# Mutating a minibinder against a BsuPI domain protein

A methionine in a loop of the target lies against side chains from two helices of the starting binder, making it the landmark of this site. The target is an intracellular proteinase inhibitor BsuPI domain-containing protein from Fictibacillus, possibly just one domain of it, and the binder is a 92-residue helical miniprotein. All structures and outcomes here are computed predictions, plausible but untested by experiment.

Target sequence: MIGDGKKDDKKKQSPEGGKEERSGQDGQNGIVAGSIESTINIQEQQNAKGILFRYELKNQTEKEKVFQFSSSQKFDYVIKDKNGKIVYQYSKNHMFMQVLTSLKLKQADVFKQDILVNKLEPGAYTLEVWLTPTGETEDYRQKITFNWN

Starting binder: MERMVRLIEELIRDMSRIHREPRTRRAVVRALYRLHRRQRRKGYRLAGGDPEFRRRVDLMLRYYLDVIRGLERGADGVDKEAFYAAMEEVLA

Predicted structure:
Amino acid sequence: MIGDGKKDDKKKQSPEGGKEERSGQDGQNGIVAGSIESTINIQEQQNAKGILFRYELKNQTEKEKVFQFSSSQKFDYVIKDKNGKIVYQYSKNHMFMQVLTSLKLKQADVFKQDILVNKLEPGAYTLEVWLTPTGETEDYRQKITFNWN
Amino acid sequence: MERMVRLIEELIRDMSRIHREPRTRRAVVRALYRLHRRQRRKGYRLAGGDPEFRRRVDLMLRYYLDVIRGLERGADGVDKEAFYAAMEEVLA
């Protein structure tokens, strides 16, 4: 009379019920399920203040990720002109605190960092941004091209 | 004007020193507020009854407080180009 007398062990016979991310990565798209995804996008096109970009990291894994940093700096970026010459670097133009810091991303958390760019000569540029943690093998680097008018 | 330049140079030097010393974020912010109080006291003493000098001190301190408040809100650091431009406005 017990609705389920057998402990449910048979449920394990289809544990991969397709929910485990389609075998992970069909390979066709190169997508790796359960990774930390970084992006860089324009949030506001050029206006009187400049161009506003947003750098994001999204934890798409099921585990919390903690990044450690050797100072208050968590990211860096460069702006390169069309010839690849660096015309601005964030870290060289900022004063950071000598404190150990961290960034914790729980499952589905998103780190968001706005980057305002201005004061350029007219032309074509690339913004290249990356995270600066210690002890990591990846820096979540992203690039985006834009024009300054 | 020479004294205003030196007051600003002291501020920048001590900001940099405070940032370089290993300590917690809270301790850094506290040290920056202590520096604000010292520079205010020194700046007003140097101004005496000179209202134009006092105006420059007030402007310097306002820009500096904005920096501290940005760090309290989680900014990673101080934008040196923006701060130096603000100090040039104080001297203009």

That methionine is M97, part of a target loop running from H94 to V99. Binder residues H19, R25 and V28 surround it, while binder V78 and K80 form backbone hydrogen bonds with target M95 and N93, respectively. Each step mutates the incumbent, the best design so far, and is judged against it.

## Step 1: H19->Q

One would expect the H19->Q variant to bind the target about as tightly as the incumbent. In binder helix 1, H19 lies against target M95, F96 and M97 and shares a backbone hydrogen bond with Q98. Glutamine keeps that bond and the M97 contact but lets go of M95 and F96. Elsewhere, binder K80 gains a hydrogen bond to the backbone of target K92, which may offset the loss. The mutation is not kept.

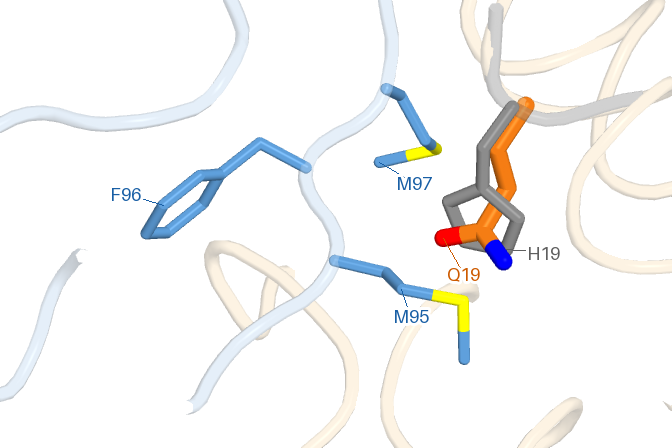
H19->Q beside target M95, F96 and M97, with the old side chain in gray, the new one in orange and target residues in blue. These views use one predicted model apiece and draw its polar contacts as dashes; a bond that most other predictions lack is treated as absent in the text.

## Step 2: D76->Y

The binder with D76->Y should bind far less avidly than the incumbent. From a binder loop, D76 forms a salt bridge with target K74, makes hydrogen bonds with S72 and the K74 backbone, and rests against S72, Q73 and F96. With tyrosine, the binder cannot be placed reliably. A bulky, neutral ring probably cannot stand in for a small carboxylate in this polar network. D76 stays.

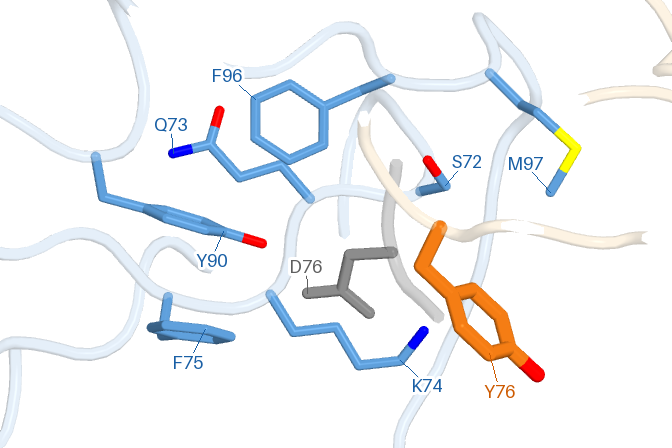
D76->Y among target residues including S72, Q73, K74 and F96.

## Step 3: D79->G/E81->L

The D79->G/E81->L variant's predicted grip on the target is far looser than before. Binder D79, in the loop just before helix 4, leans on target H94, while E81, within that helix, only grazes target Y88 and N93. The variant has no well-defined binding mode. Glycine may slacken the loop, and two negative charges disappear, but neither mutation can be blamed alone. Both are dropped.

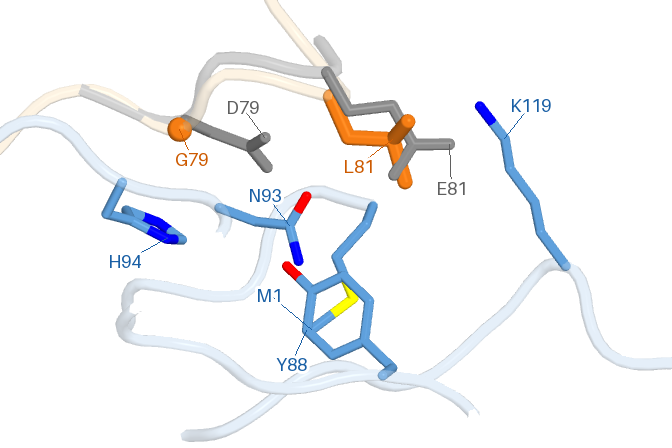
D79->G/E81->L near target Y88, N93, H94 and K119.

## Step 4: E21->D/E81->R

In the modelled complex, the E21->D/E81->R variant binds far less favorably than the incumbent. Both glutamates are peripheral: E21 in binder helix 1 brushes target Q98, and E81 brushes target Y88 and N93. Yet no dependable pose remains, a loss these light contacts do not explain. Arginine might be repelled by nearby target K119, though its effect cannot be separated from its partner's. The incumbent stands.

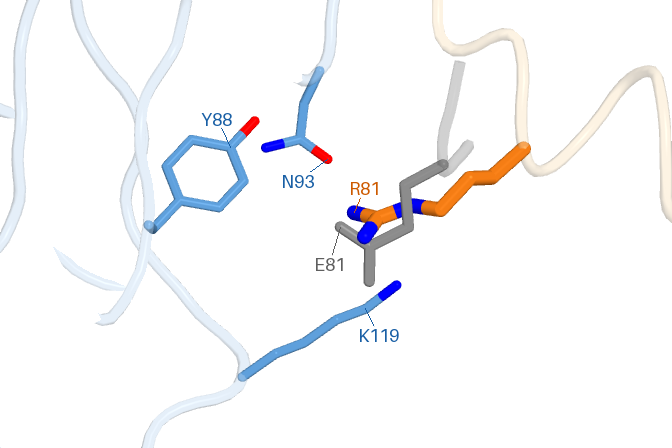
E81->R, with the variant laid onto the earlier design's pose, near target Y88, N93 and K119.

## Step 5: D79->Q

With D79->Q, the binder is predicted to bind far more weakly than the incumbent. The aspartate touches target H94, whereas the glutamine variant finds no settled position. An aspartate just before a helix often caps it, accepting hydrogen bonds from backbone amides and complementing the helix dipole. Longer, neutral glutamine may fail to support binder helix 4 in this way. D79 is retained.

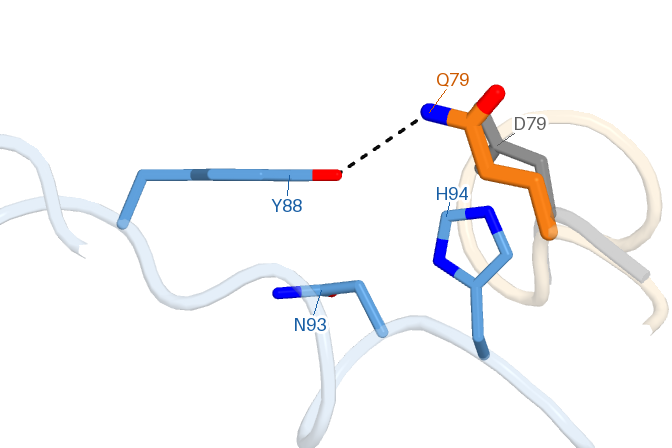
D79->Q beside target Y88, N93 and H94.

## Step 6: H19->W/D79->N

One would expect H19->W/D79->N to bind much more weakly than the incumbent. Binder H19 covers target M95, F96 and M97, and binder D79 meets target H94, but the variant's placement is too uncertain to assign new contacts. Tryptophan may be too large for its space, or asparagine, although shaped like aspartate, may lack a needed charge. Either or both could be responsible, and neither is kept.

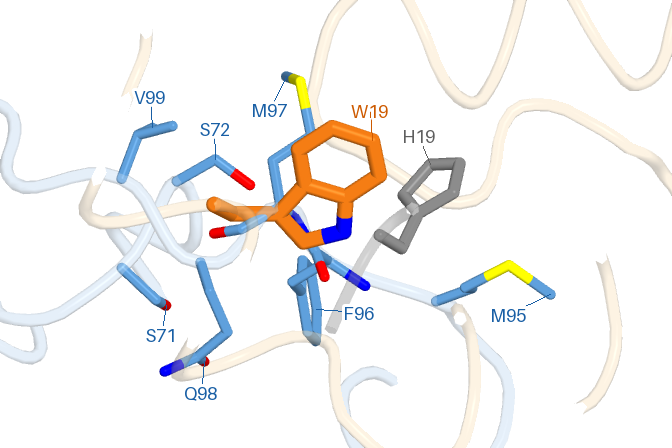
H19->W, with the variant laid onto the earlier design's pose, near target M95, F96, M97 and Q98.

## Step 7: E21->Q/R25->E

The binder with E21->Q/R25->E should bind about as avidly as the incumbent. Binder position 21 still just skims target Q98. In helix 2, replacing R25 removes a positive charge close to target K74 while preserving contact with M97, which binder L71 now also reaches. However, binder D76 loses its salt bridge to target K74, so gains and losses may cancel. The incumbent is unchanged.

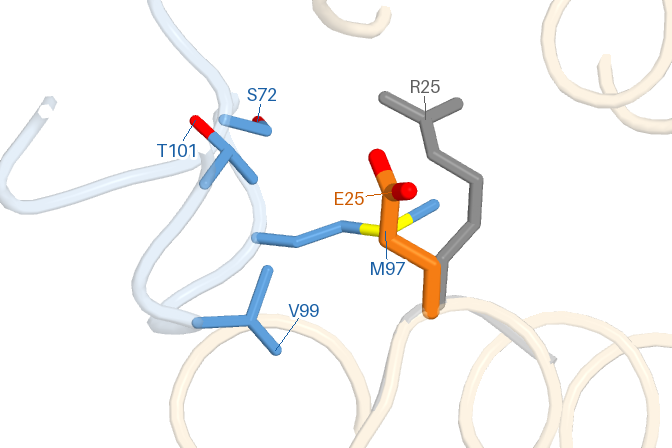
R25->E, with the old binder laid onto the new pose, near target S72, M97, V99 and T101.

## Step 8: D79->H

The D79->H variant's computed grip is much looser than the incumbent's. Histidine could in principle stack against target H94, which binder D79 touches, but no credible arrangement of the complex emerges. As with glutamine, the result suggests that this loop position needs a short, negatively charged side chain. The mutation is discarded.

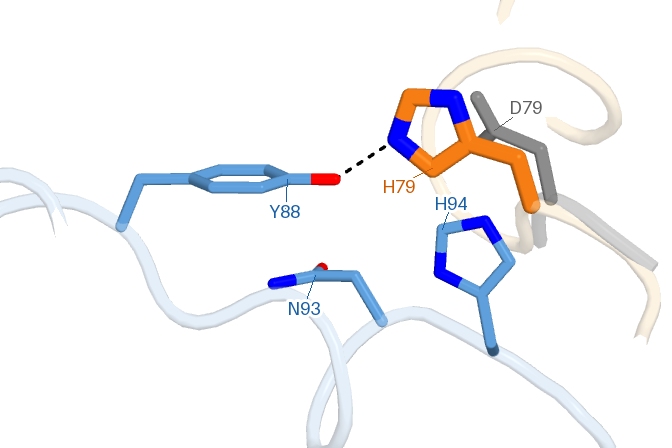
D79->H beside target Y88, N93 and H94.

## Step 9: P22->F

In the modelled complex, the P22->F variant binds more favorably than the incumbent. P22, in the loop after binder helix 1, grazes target Q98, and phenylalanine lightly touches both Q98 and V99. The pose shifts, and binder D76 loses its packing against target Q73 and F96 and its hydrogen bond to the K74 backbone. These contacts do not explain the gain; perhaps removing proline's backbone constraint lets the binder seat better. This variant becomes the incumbent.

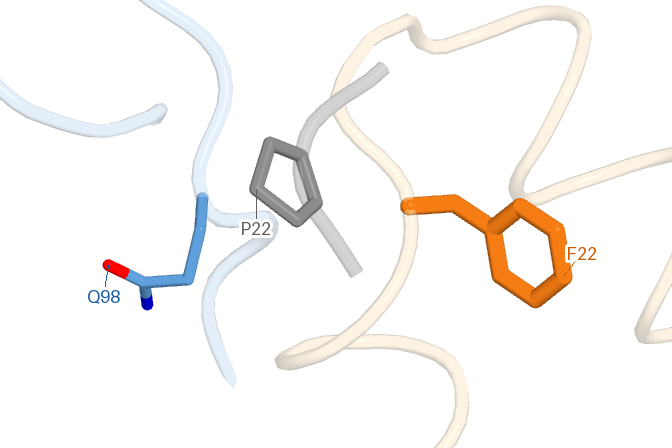
P22->F beside target Q98.

## Step 10: F22->P/Y64->F

With F22->P/Y64->F, predicted binding is far weaker than the incumbent's. The first mutation removes the ring that skims target Q98 and V99. The second strips a hydroxyl from Y64 in binder helix 3, which has no lasting target contact. The binder can no longer be positioned with confidence. Since this variant is simply the starting design plus Y64->F, and the starting design has a defined pose, the hydroxyl may support the binder's own fold. F22 and Y64 stay.

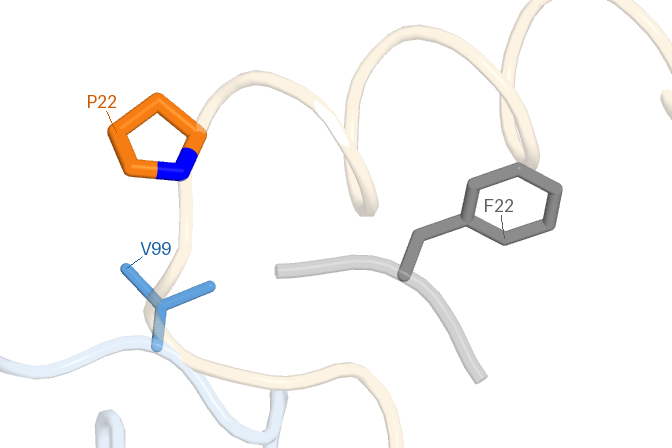
F22->P, with the variant laid onto the earlier design's pose, near target V99.

## Step 11: A82->D

One would expect the A82->D variant to bind more weakly than the incumbent. Neither side chain at this position in binder helix 4 makes a persistent target contact, and the new packing of binder V78 against target M95 does not explain a loss. The cost may be internal, with a charged group fitting poorly where a small alanine sits. A82 is retained.

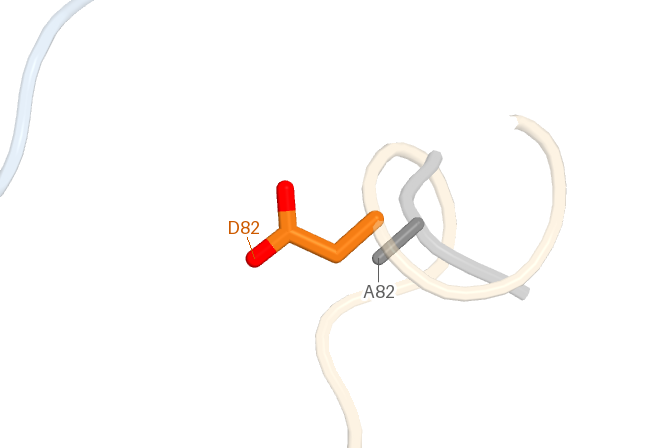
A82->D, with no target residue close enough to be drawn.

## Step 12: H19->M

The binder with H19->M should bind more avidly than the incumbent. Its target partners are unchanged: M95, F96 and M97 around the side chain, and Q98 at the backbone. Flexible, nonpolar methionine probably fits this greasy surface better than histidine does. Glutamine, similar in length but polar, gives no gain in step 1, which supports that reading. M19 joins F22 in the incumbent.

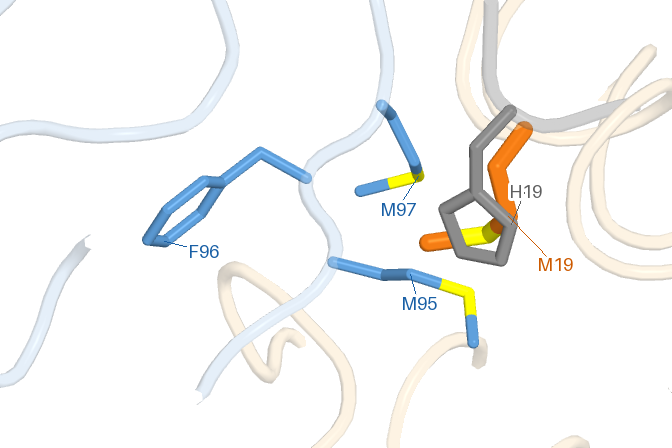
H19->M against target M95, F96 and M97.

## Step 13: M15->F/A82->D

The M15->F/A82->D variant's predicted grip is looser than before. In binder helix 1, phenylalanine at position 15 rests against target M95, as methionine does. Binder D82 now forms a salt bridge with target K119, a reminder that a new ion pair need not bring a net gain. Step 11 makes the aspartate the likelier cause of the decline. Neither mutation is carried forward.

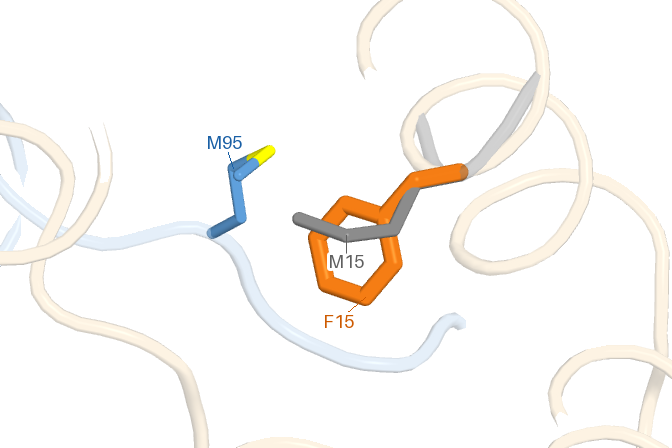
M15->F, with the old binder laid onto the new pose, beside target M95.

## Step 14: M15->F

In the modelled complex, M15->F alone binds about as favorably as the incumbent. Both hydrophobic side chains meet target M95, so this position appears to accept either a flexible chain or a ring. The result also points to A82->D as the source of the loss in step 13. The incumbent keeps M15.

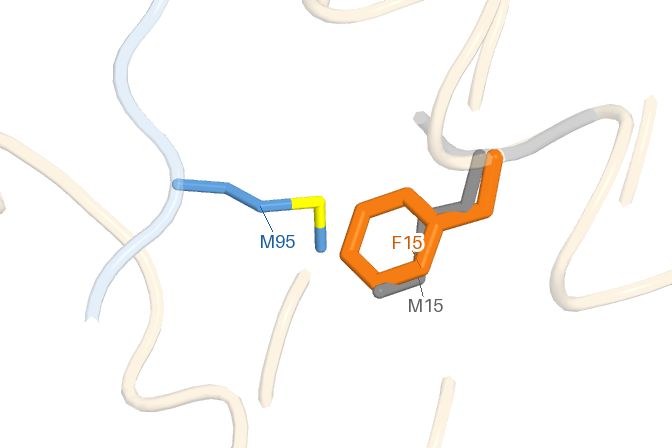
M15->F beside target M95.

## Step 15: G77->S/K80->L

With G77->S/K80->L, the binder is predicted to bind more strongly than the incumbent. Binder loop residue G77 scarcely reaches target M95 and F96, whereas serine hydrogen-bonds to target Y90 and nestles against H94 and F96. At the start of binder helix 4, leucine keeps lysine's backbone hydrogen bond with target N93 and its contacts with N93, H94 and M95. Binder S16 also comes to rest on target M95. The added hydrogen bond and the less polar side chain could both help, but their shares are unknown. Both mutations enter the incumbent.

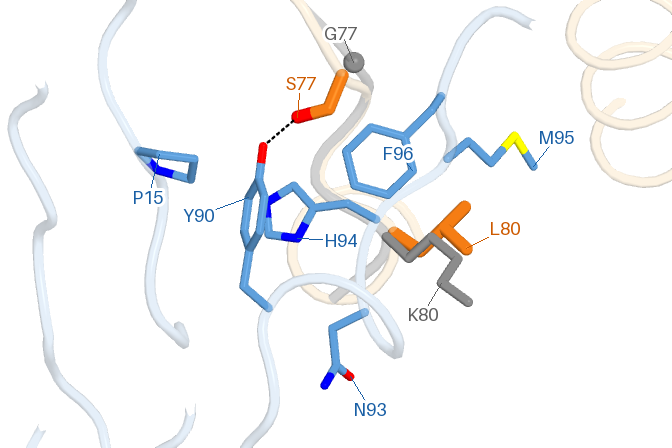
G77->S/K80->L, with the old binder laid onto the new pose, near target Y90, N93, H94, M95 and F96.

## Step 16: D79->T

One would expect the D79->T variant to bind more weakly than the incumbent. Threonine preserves the contact with target H94, and binder E81 gains a salt bridge to target K119, so the contacts do not account for the decline. Threonine can cap a helix but has no charge, which might explain a milder loss than with glutamine or histidine. The improved incumbent may also be more forgiving. D79 stays.

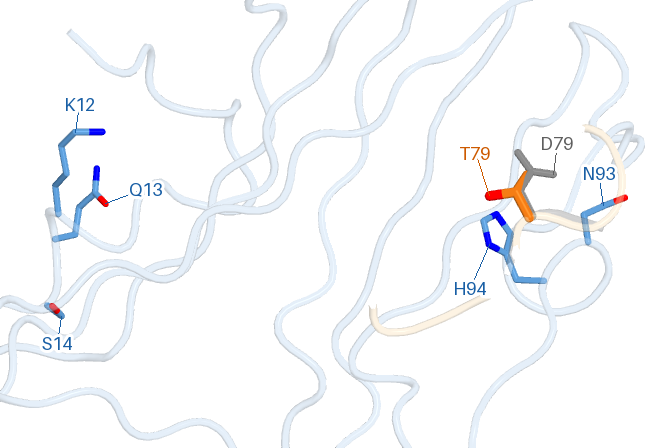
D79->T near target K12, Q13, S14, N93 and H94.

## The resulting design

The best design is the one from step 15, carrying H19->M/P22->F/G77->S/K80->L. It is predicted to bind far better than the starting design, and its interface is modelled with confidence.

Final binder: MERMVRLIEELIRDMSRIMREFRTRRAVVRALYRLHRRQRRKGYRLAGGDPEFRRRVDLMLRYYLDVIRGLERGADSVDLEAFYAAMEEVLA

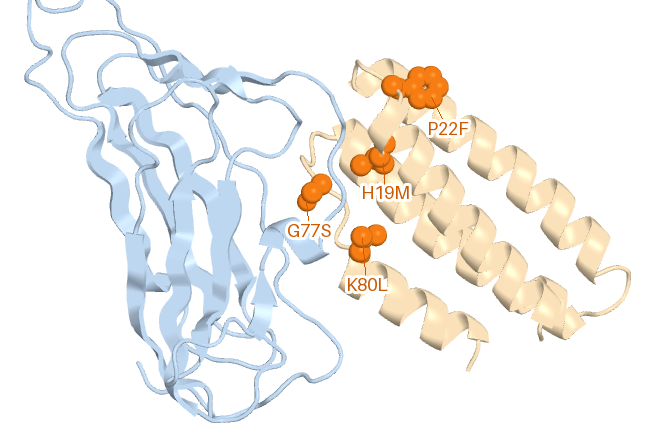
The whole final complex, with the target in pale blue, the binder in pale orange and the side chains that differ from the start as orange spheres.

## What this target wants from a binder

The predictions favor mostly nonpolar cover for target M95, F96 and M97. Methionine at binder position 19 spans all three. Binder M15, for which phenylalanine also serves, joins S16 against target M95, while binder R25, V28 and L71 surround target M97. Backbone hydrogen bonds from binder positions 19, 78 and 80 to target Q98, M95 and N93 hold this stretch in register. At the rim, phenylalanine is preferred to proline at binder position 22.

In the binder loop before helix 4, the predictions favor small polar side chains: D76 to meet target S72 and K74, S77 to reach target Y90 (tested only together with L80), and D79 beside target H94. They argue against tyrosine at binder position 76, aspartate at 82 and every replacement tried for D79. Mutations of binder Y64 and E81, aspartate at 21 and tryptophan at 19 also deserve caution, although each appears only in a paired step.